Changes to a minibinder against an Actinomycetes collagen-like protein

Target, a collagen-like protein from Actinomycetes (possibly one domain of it): MLVAAMLMGTVSTQATAGGGGGHEGDGNCSHTCPHGPQGPPGPPGPPGPPGPPGPPGPTLPTLIVQETYTLTSGLNTGIAVCPPGTVITGGGMKTPLGGNNLTVQVYESYPSADNTWTLSFNNSASTTGSYVVYAICLPVTPAS

Starting minibinder: GMTEKEFAREMRKKARAILENPHMFGNIDQLIKILEILLKYLGDPELEKKVREAIEKFKKERQ

Folding the sequences together gives this model.
Amino acid sequence: MLVAAMLMGTVSTQATAGGGGGHEGDGNCSHTCPHGPQGPPGPPGPPGPPGPPGPPGPTLPTLIVQETYTLTSGLNTGIAVCPPGTVITGGGMKTPLGGNNLTVQVYESYPSADNTWTLSFNNSASTTGSYVVYAICLPVTPAS
Amino acid sequence: GMTEKEFAREMRKKARAILENPHMFGNIDQLIKILEILLKYLGDPELEKKVREAIEKFKKERQ
Repeated sequence: MLVAAMLMGTVSTQATAGGGGGHEGDGNCSHTCPHGPQGPPGPPGPPGPPGPPGPPGPTLPTLIVQETYTLTSGLNTGIAVCPPGTVITGGGMKTPLGGNNLTVQVYESYPSADNTWTLSFNNSASTTGSYVVYAICLPVTPAS
Repeated sequence: GMTEKEFAREMRKKARAILENPHMFGNIDQLIKILEILLKYLGDPELEKKVREAIEKFKKERQ
């Protein structure tokens, strides 16, 4: 008879480790050609560049501003502000960690002014707690 | 970097914009926190008074 396997219960994609043989038939490199000899050295380079720059000035550590907000369901919004004497170089957010922190969808995260990070997100759960908005601030040397 | 005058001007601009359209925030606790942050940098006693009055109004609405 034409069909002898009608009683097989194979229905799901078994997470078959053995099913991962998706390679092409001829994967070996049996066709190897010698390349020609290396060419001669190139011509002399151009004149050298100007001398090196002077040493860098002293660096100051970054300031990380944190602002804590009450987390609610739905739209959450917050800012963090770099204080005078600094400039903003970045920002971000930290939400409460759970087993599945997949309920937070960031809507906006951007520098809304030269010194301000603005962030908004949706919380699609009834999560409680807090979240933190960060501004990463670089101190600047005062004019003197 | 911003000068201190430019910095305060930007903070006052942001505070005034919020006072004109506070309903743009969906959460009153977050609105209060934002205004408290800005209050630190305004450098304008009359605007600071308006911002403090707005904060107190919003705290009463939170009840």

All structures here, and all gains or losses in binding, come from prediction and not from experiment.

1. F7Y with Q30L is strongly disfavored by the calculation relative to the starting design, which serves as the reference. The mutant cannot be placed reliably on the target. In the reference, F7 in binder helix 1 lies against target V81, C82, P83, P84 and N115. Q30 in helix 2 hydrogen bonds to the backbone of target T70 and T77 and to N76 and Y131. Leucine cannot make these bonds, and tyrosine adds a hydroxyl that may not fit, so either change could be responsible.

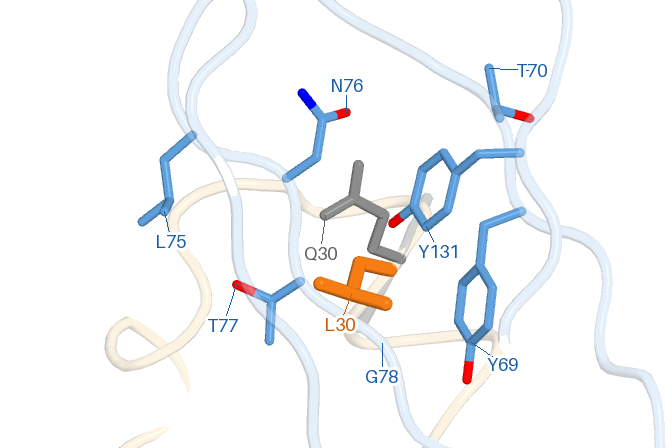
Q30L, overlaid on the reference pose near target Y69, T70, N76, T77 and Y131, with the old side chain gray, the new one orange and target residues blue. Here and below, any dashes link polar atoms that lie close in one sampled model; a bond that most other predictions lack is treated as absent in the text.

2. I37V reduces predicted binding. In helix 2, valine meets the same target strand residues as isoleucine: E67, I79 and V81. It is one carbon smaller and probably fills this largely hydrophobic patch less well. A new hydrogen bond from binder N27 to target T72 and a salt bridge from binder K40 to target E67 do not make up the difference.

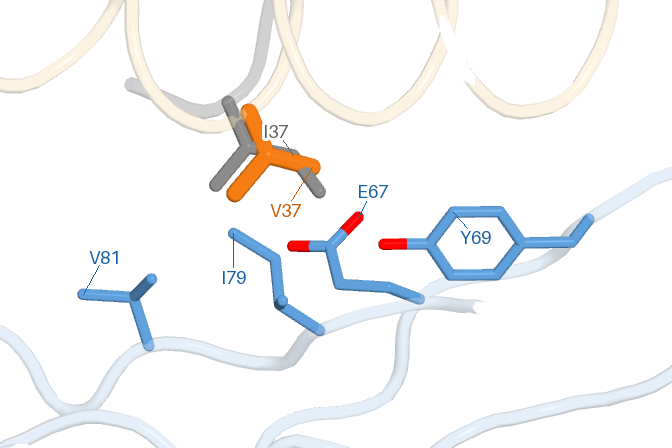
I37V with target E67, Y69, I79 and V81.

3. Q30N is expected to reduce affinity. Asparagine still touches target Y69 and hydrogen bonds to the T70 backbone and Y131, but the bonds to N76 and the T77 backbone disappear. The amide is the same on a shorter side chain, which suggests that glutamine's reach is needed to link these neighboring target strands.

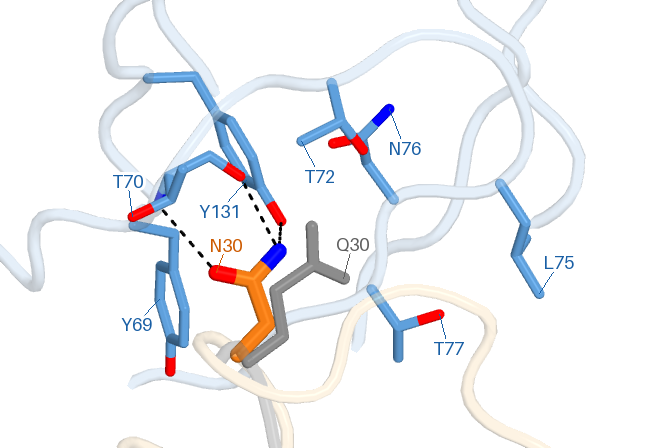
Q30N with target Y69, T70, N76, T77 and Y131.

4. The calculation disfavors A17N combined with I37V. Position 17 in helix 1 has no consistent contact with the target as either alanine or asparagine, while V37 again sits against target E67, I79 and V81. I37V alone is already unfavorable, so there is no clear effect to assign to A17N.

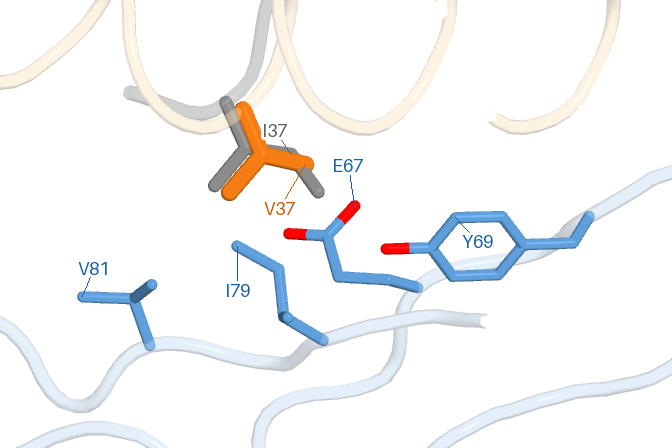
I37V in the double mutant, beside target E67, Y69, I79 and V81.

5. With K40N, predicted binding is reduced. K40 in helix 2 only grazes target E67, and asparagine has no lasting target contact. So marginal a contact explains little. The lysine may help through longer-range attraction to the glutamate, or by supporting the helix better than asparagine does.

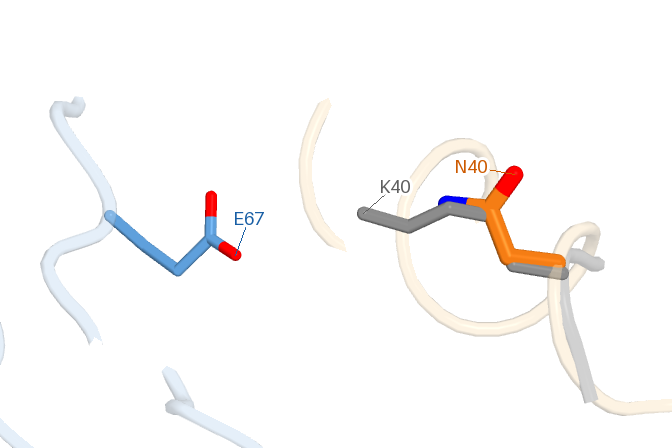
K40N and target E67.

6. K14Y together with F25L is expected to lower affinity. In helix 1, K14 rests against target T116, whereas tyrosine contacts I79 instead. In the binder's loop, F25 lies on target T77, which the smaller leucine only brushes. Binder Q30 comes to rest against T77, and binder K33 loses its close packing with target E67. The cost cannot be divided between the two changes. The starting design remains the reference.

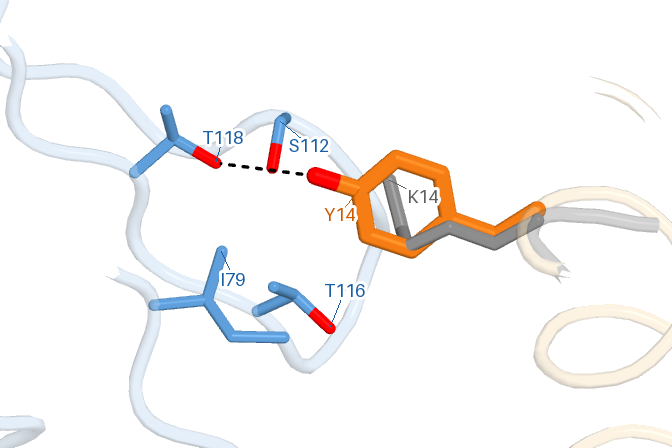
K14Y with target I79, S112, T116 and T118.

7. I37N sharply reduces predicted binding, and no dependable complex emerges. Asparagine is close to isoleucine in size but polar. Against target I79 and V81, its amide would give up water without finding good hydrogen-bond partners, a likely reason for a larger penalty than that of valine.

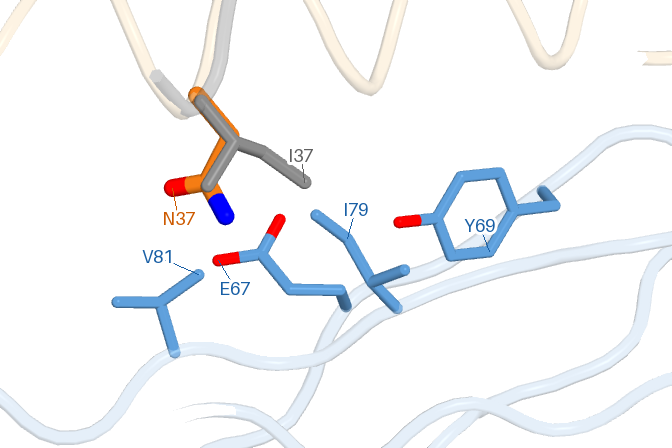
I37N among target E67, Y69, I79 and V81.

8. I37E is also heavily disfavored by the calculation, with the binder's position left uncertain. In the reference arrangement, glutamate would put a negative charge against hydrophobic target I79 and V81 and next to the like charge of E67. Both the cost of burial and the repulsion plausibly contribute.

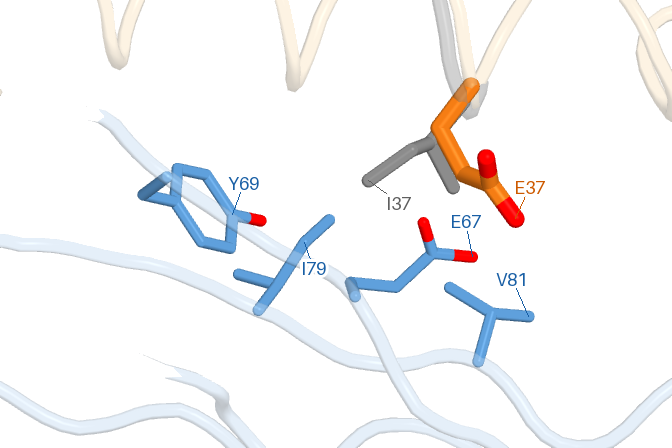
I37E, overlaid on the reference pose, with target E67, Y69, I79 and V81.

9. For M11G, predicted binding is reduced. M11 in helix 1 covers target V81, and glycine has no side chain to do so. Nearby, binder K14 loses its contact with target T116. The mutant probably suffers from the uncovered hydrophobic surface, and glycine's flexibility may also loosen the helix.

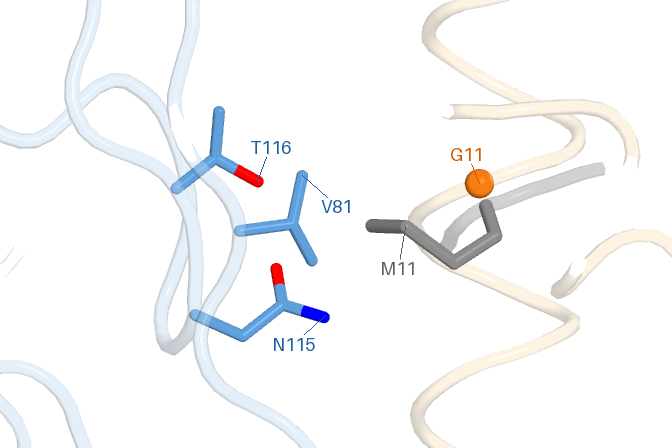
M11G with target V81, N115 and T116.

10. K14Q with Q30E is expected to reduce affinity greatly. The model settles on no reliable binding arrangement. Glutamate has nearly the shape of Q30, but its carboxylate cannot donate hydrogen bonds, and it would bring a charge close to the backbone of target T70 and T77. This is a plausible cause, although K14Q also alters the residue against target T116 and removes a positive charge.

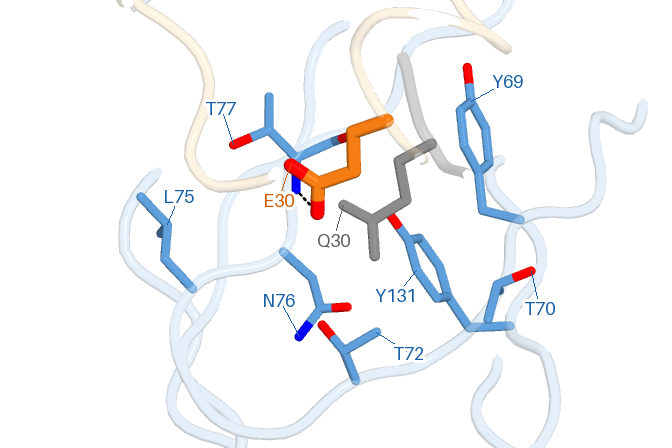
Q30E with target Y69, T70, N76, T77 and Y131.

11. F7H improves predicted binding. Like phenylalanine, histidine lays a flat ring against target P83, P84 and N115. It gives up the contact with V81 but adds hydrogen bonds to the C82 backbone and to N115. These target loops seem to suit a ring that can also satisfy their polar groups. The bond from binder N27 to target T72 appears too, but it also occurs in disfavored mutants and is a less convincing explanation. F7H is kept, and this mutant becomes the reference.

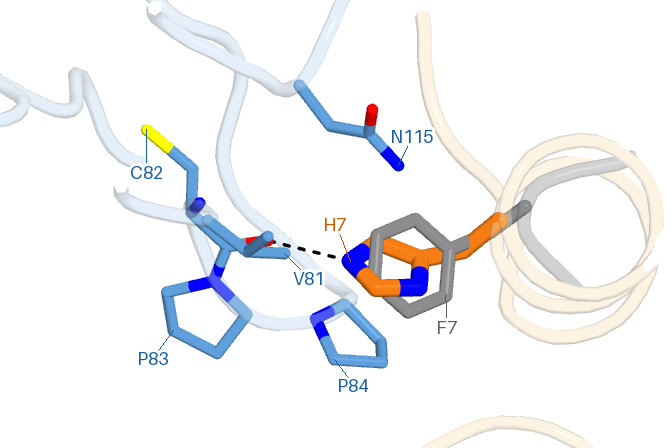
F7H with target V81, C82, P83, P84 and N115.

12. M2R paired with K14M is favored by the calculation. In the binder's N-terminal loop, M2 touches target D114 and N115 and makes a backbone hydrogen bond with G85. Arginine loses that bond, stays against N115 and forms a salt bridge with D114. At position 14, methionine gives up the hydrogen bond that lysine makes to target S112 in the current reference, but extends the contact from T116 to hydrophobic I79. Binder Q30 loses some packing against target Y131. The charge pair, the added nonpolar contact or both could explain the gain, and both changes enter the reference.

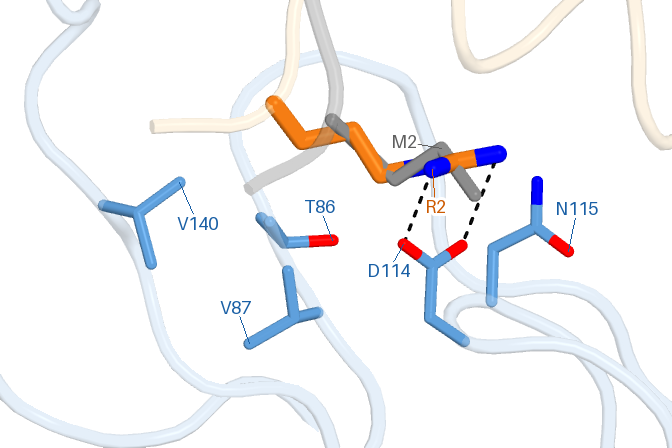
M2R with target T86, V87, D114, N115 and V140.

13. M14I with L38I leaves predicted binding essentially unchanged. I14 keeps the contact with target T116 but does not reach I79 as the longer methionine does. In helix 2, I38 touches target I79 just as leucine does, and binder Q30 gains a hydrogen bond to target T77. These positions appear to tolerate some variation in hydrophobic shape, unless opposing effects cancel. Neither change is kept.

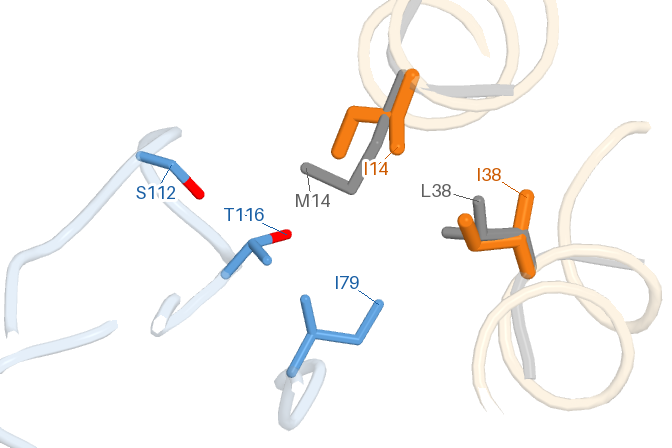
M14I and L38I with target I79, S112 and T116.

14. The calculation is about neutral toward M11I with K33R. Isoleucine preserves the contact with target V81, in keeping with a need for a nonpolar side chain at position 11. In helix 2, arginine retains lysine's salt bridge with target E67 and its contact with Y69, and adds a hydrogen bond to the T68 backbone. Further contacts appear, including a salt bridge from binder K40 to target E67, but they bring no net predicted gain. The reference stays as it is.

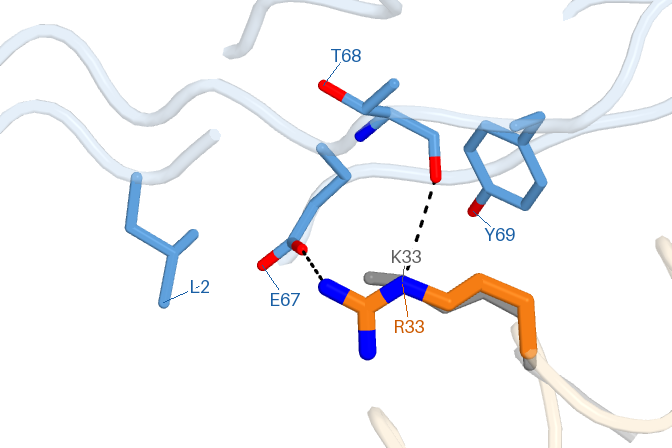
K33R with target L2, E67, T68 and Y69.

15. A large drop in affinity is expected for I37Y, which yields no trustworthy complex. The tyrosine ring is probably too bulky for the space against target E67, I79 and V81. Taken with the valine, asparagine and glutamate mutants, this suggests that the site selects for both size and nonpolar character.

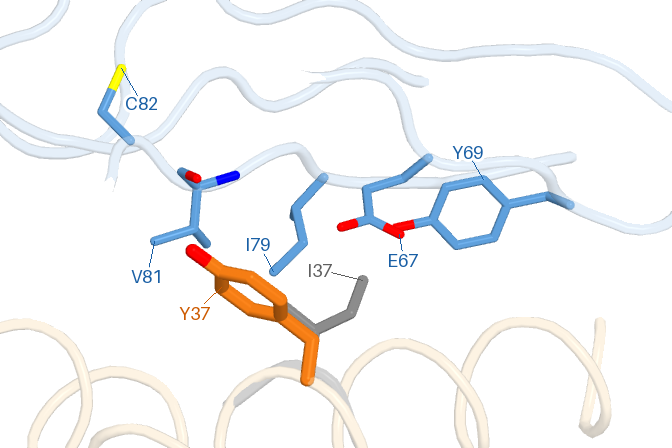
I37Y, overlaid on the reference pose, with target E67, Y69, I79, V81 and C82.

16. With E10I and F25P, predicted binding is improved. In helix 1, E10 touches target A113, while isoleucine settles against N115. This also removes a negative charge near the target loop that carries D114. F25 only skims target T77 in the current reference, and proline is just as lightly engaged with T77 and Y107, so any benefit from it may come from stiffening the binder's loop. Binder N27 now rests on target T72, and binder Q30 regains its packing against target Y131. Neither change is tested alone, and both are carried into the new reference.

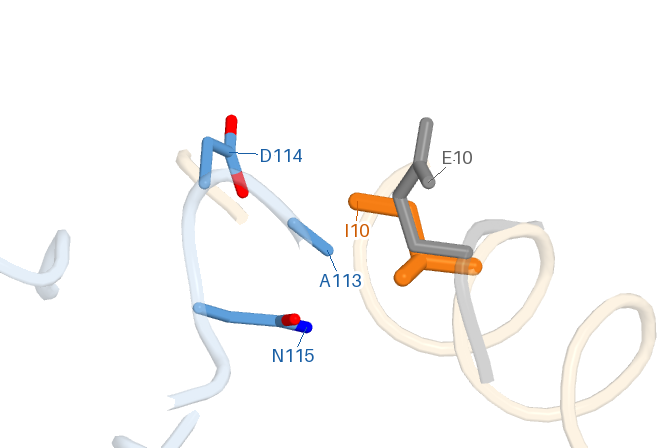
E10I with target A113, D114 and N115.

17. I34S with Y41S reduces predicted binding severely, and the binder finds no well-defined position. Both residues are on the contact face of helix 2, with I34 against target Y69 and I79, and Y41 against V81 and P84. Small, polar serines would leave these surfaces uncovered, which probably explains the result, though the share of each is unknown.

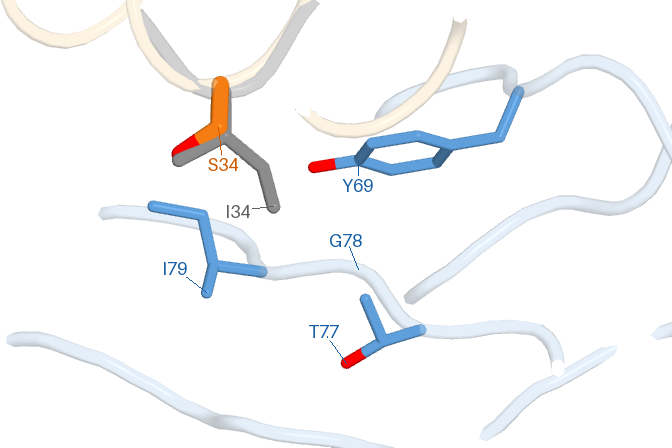
I34S, overlaid on the reference pose, with target Y69, T77, G78 and I79.

18. The calculation strongly disfavors K33N with I37S and gives no reliable complex. Asparagine cannot replace the salt bridge from K33 to target E67, and serine removes most of the nonpolar side chain that I37 sets against E67 and V81. The other mutants at position 37 suggest that I37S could be enough by itself, so the importance of the salt bridge remains open.

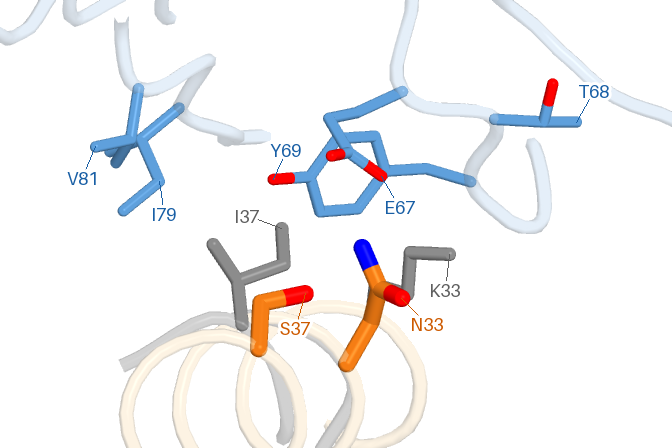
K33N and I37S, overlaid on the reference pose, with target E67, T68, Y69, I79 and V81.

19. H7L with K33R is expected to reduce affinity substantially. Leucine still touches target P83, P84 and N115, but cannot form histidine's hydrogen bonds to C82 and N115. Binder G1 loses its backbone bonds to target G85 and D114, although binder R2 picks up one to G85, and binder I10 leaves target N115. R33 keeps the contacts with target E67 and Y69. Since K33R is tolerated alongside M11I, H7L is the likelier cause, perhaps through the loss of both ring shape and hydrogen bonding. Neither change is kept.

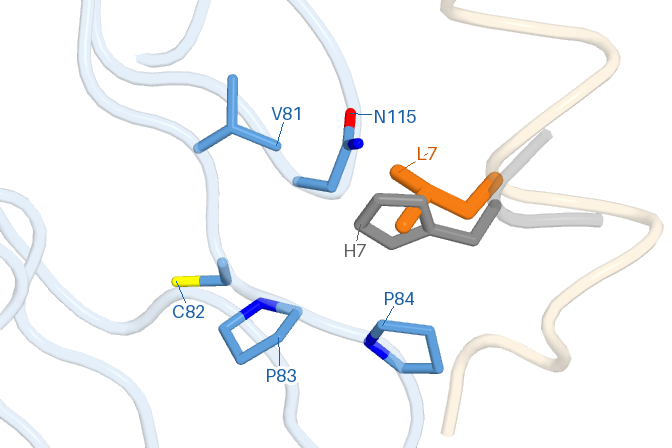
H7L with target V81, C82, P83, P84 and N115.

The best design overall is mutant 16, which carries M2R, F7H, E10I, K14M and F25P. Its predicted binding is greatly improved over the start, and its interface is modelled with confidence.

Final minibinder: GRTEKEHARIMRKMARAILENPHMPGNIDQLIKILEILLKYLGDPELEKKVREAIEKFKKERQ

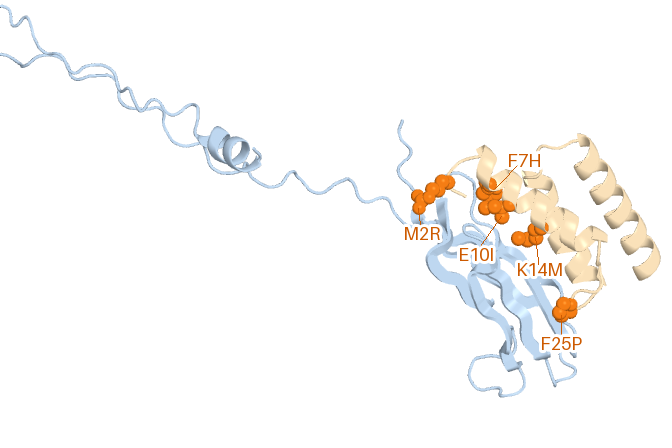
The whole final complex, with the target pale blue, the binder pale orange and the side chains that differ from the start as orange spheres.

Against this target, the predictions favor a binder that covers the hydrophobic strand surface at target Y69, I79 and V81 and makes well-placed hydrogen bonds on either side. Binder position 37 does best with isoleucine, as smaller, polar, charged and aromatic replacements all lose ground. I34 and Y41 extend that cover and matter at least as a pair. Position 11 needs a nonpolar side chain on target V81, with methionine or apparently isoleucine serving.

On one side, the predictions favor glutamine at binder position 30, long enough to bond with target T70, N76, T77 and Y131. On the other, they favor histidine at position 7, which lies on target P83 and P84 while bonding to C82 and N115. Positive residues suit the area around target E67, with lysine or arginine at binder position 33 and lysine at 40.

R2 with M14, and I10 with P25, are supported only as pairs. In the final model, binder R2 touches target V140 and no longer bridges to D114, so that salt bridge should not be treated as essential. The calculations argue against shrinking the side chains on the hydrophobic patch, placing charge or excess bulk at position 37, and giving up the hydrogen bonds at positions 7 and 30.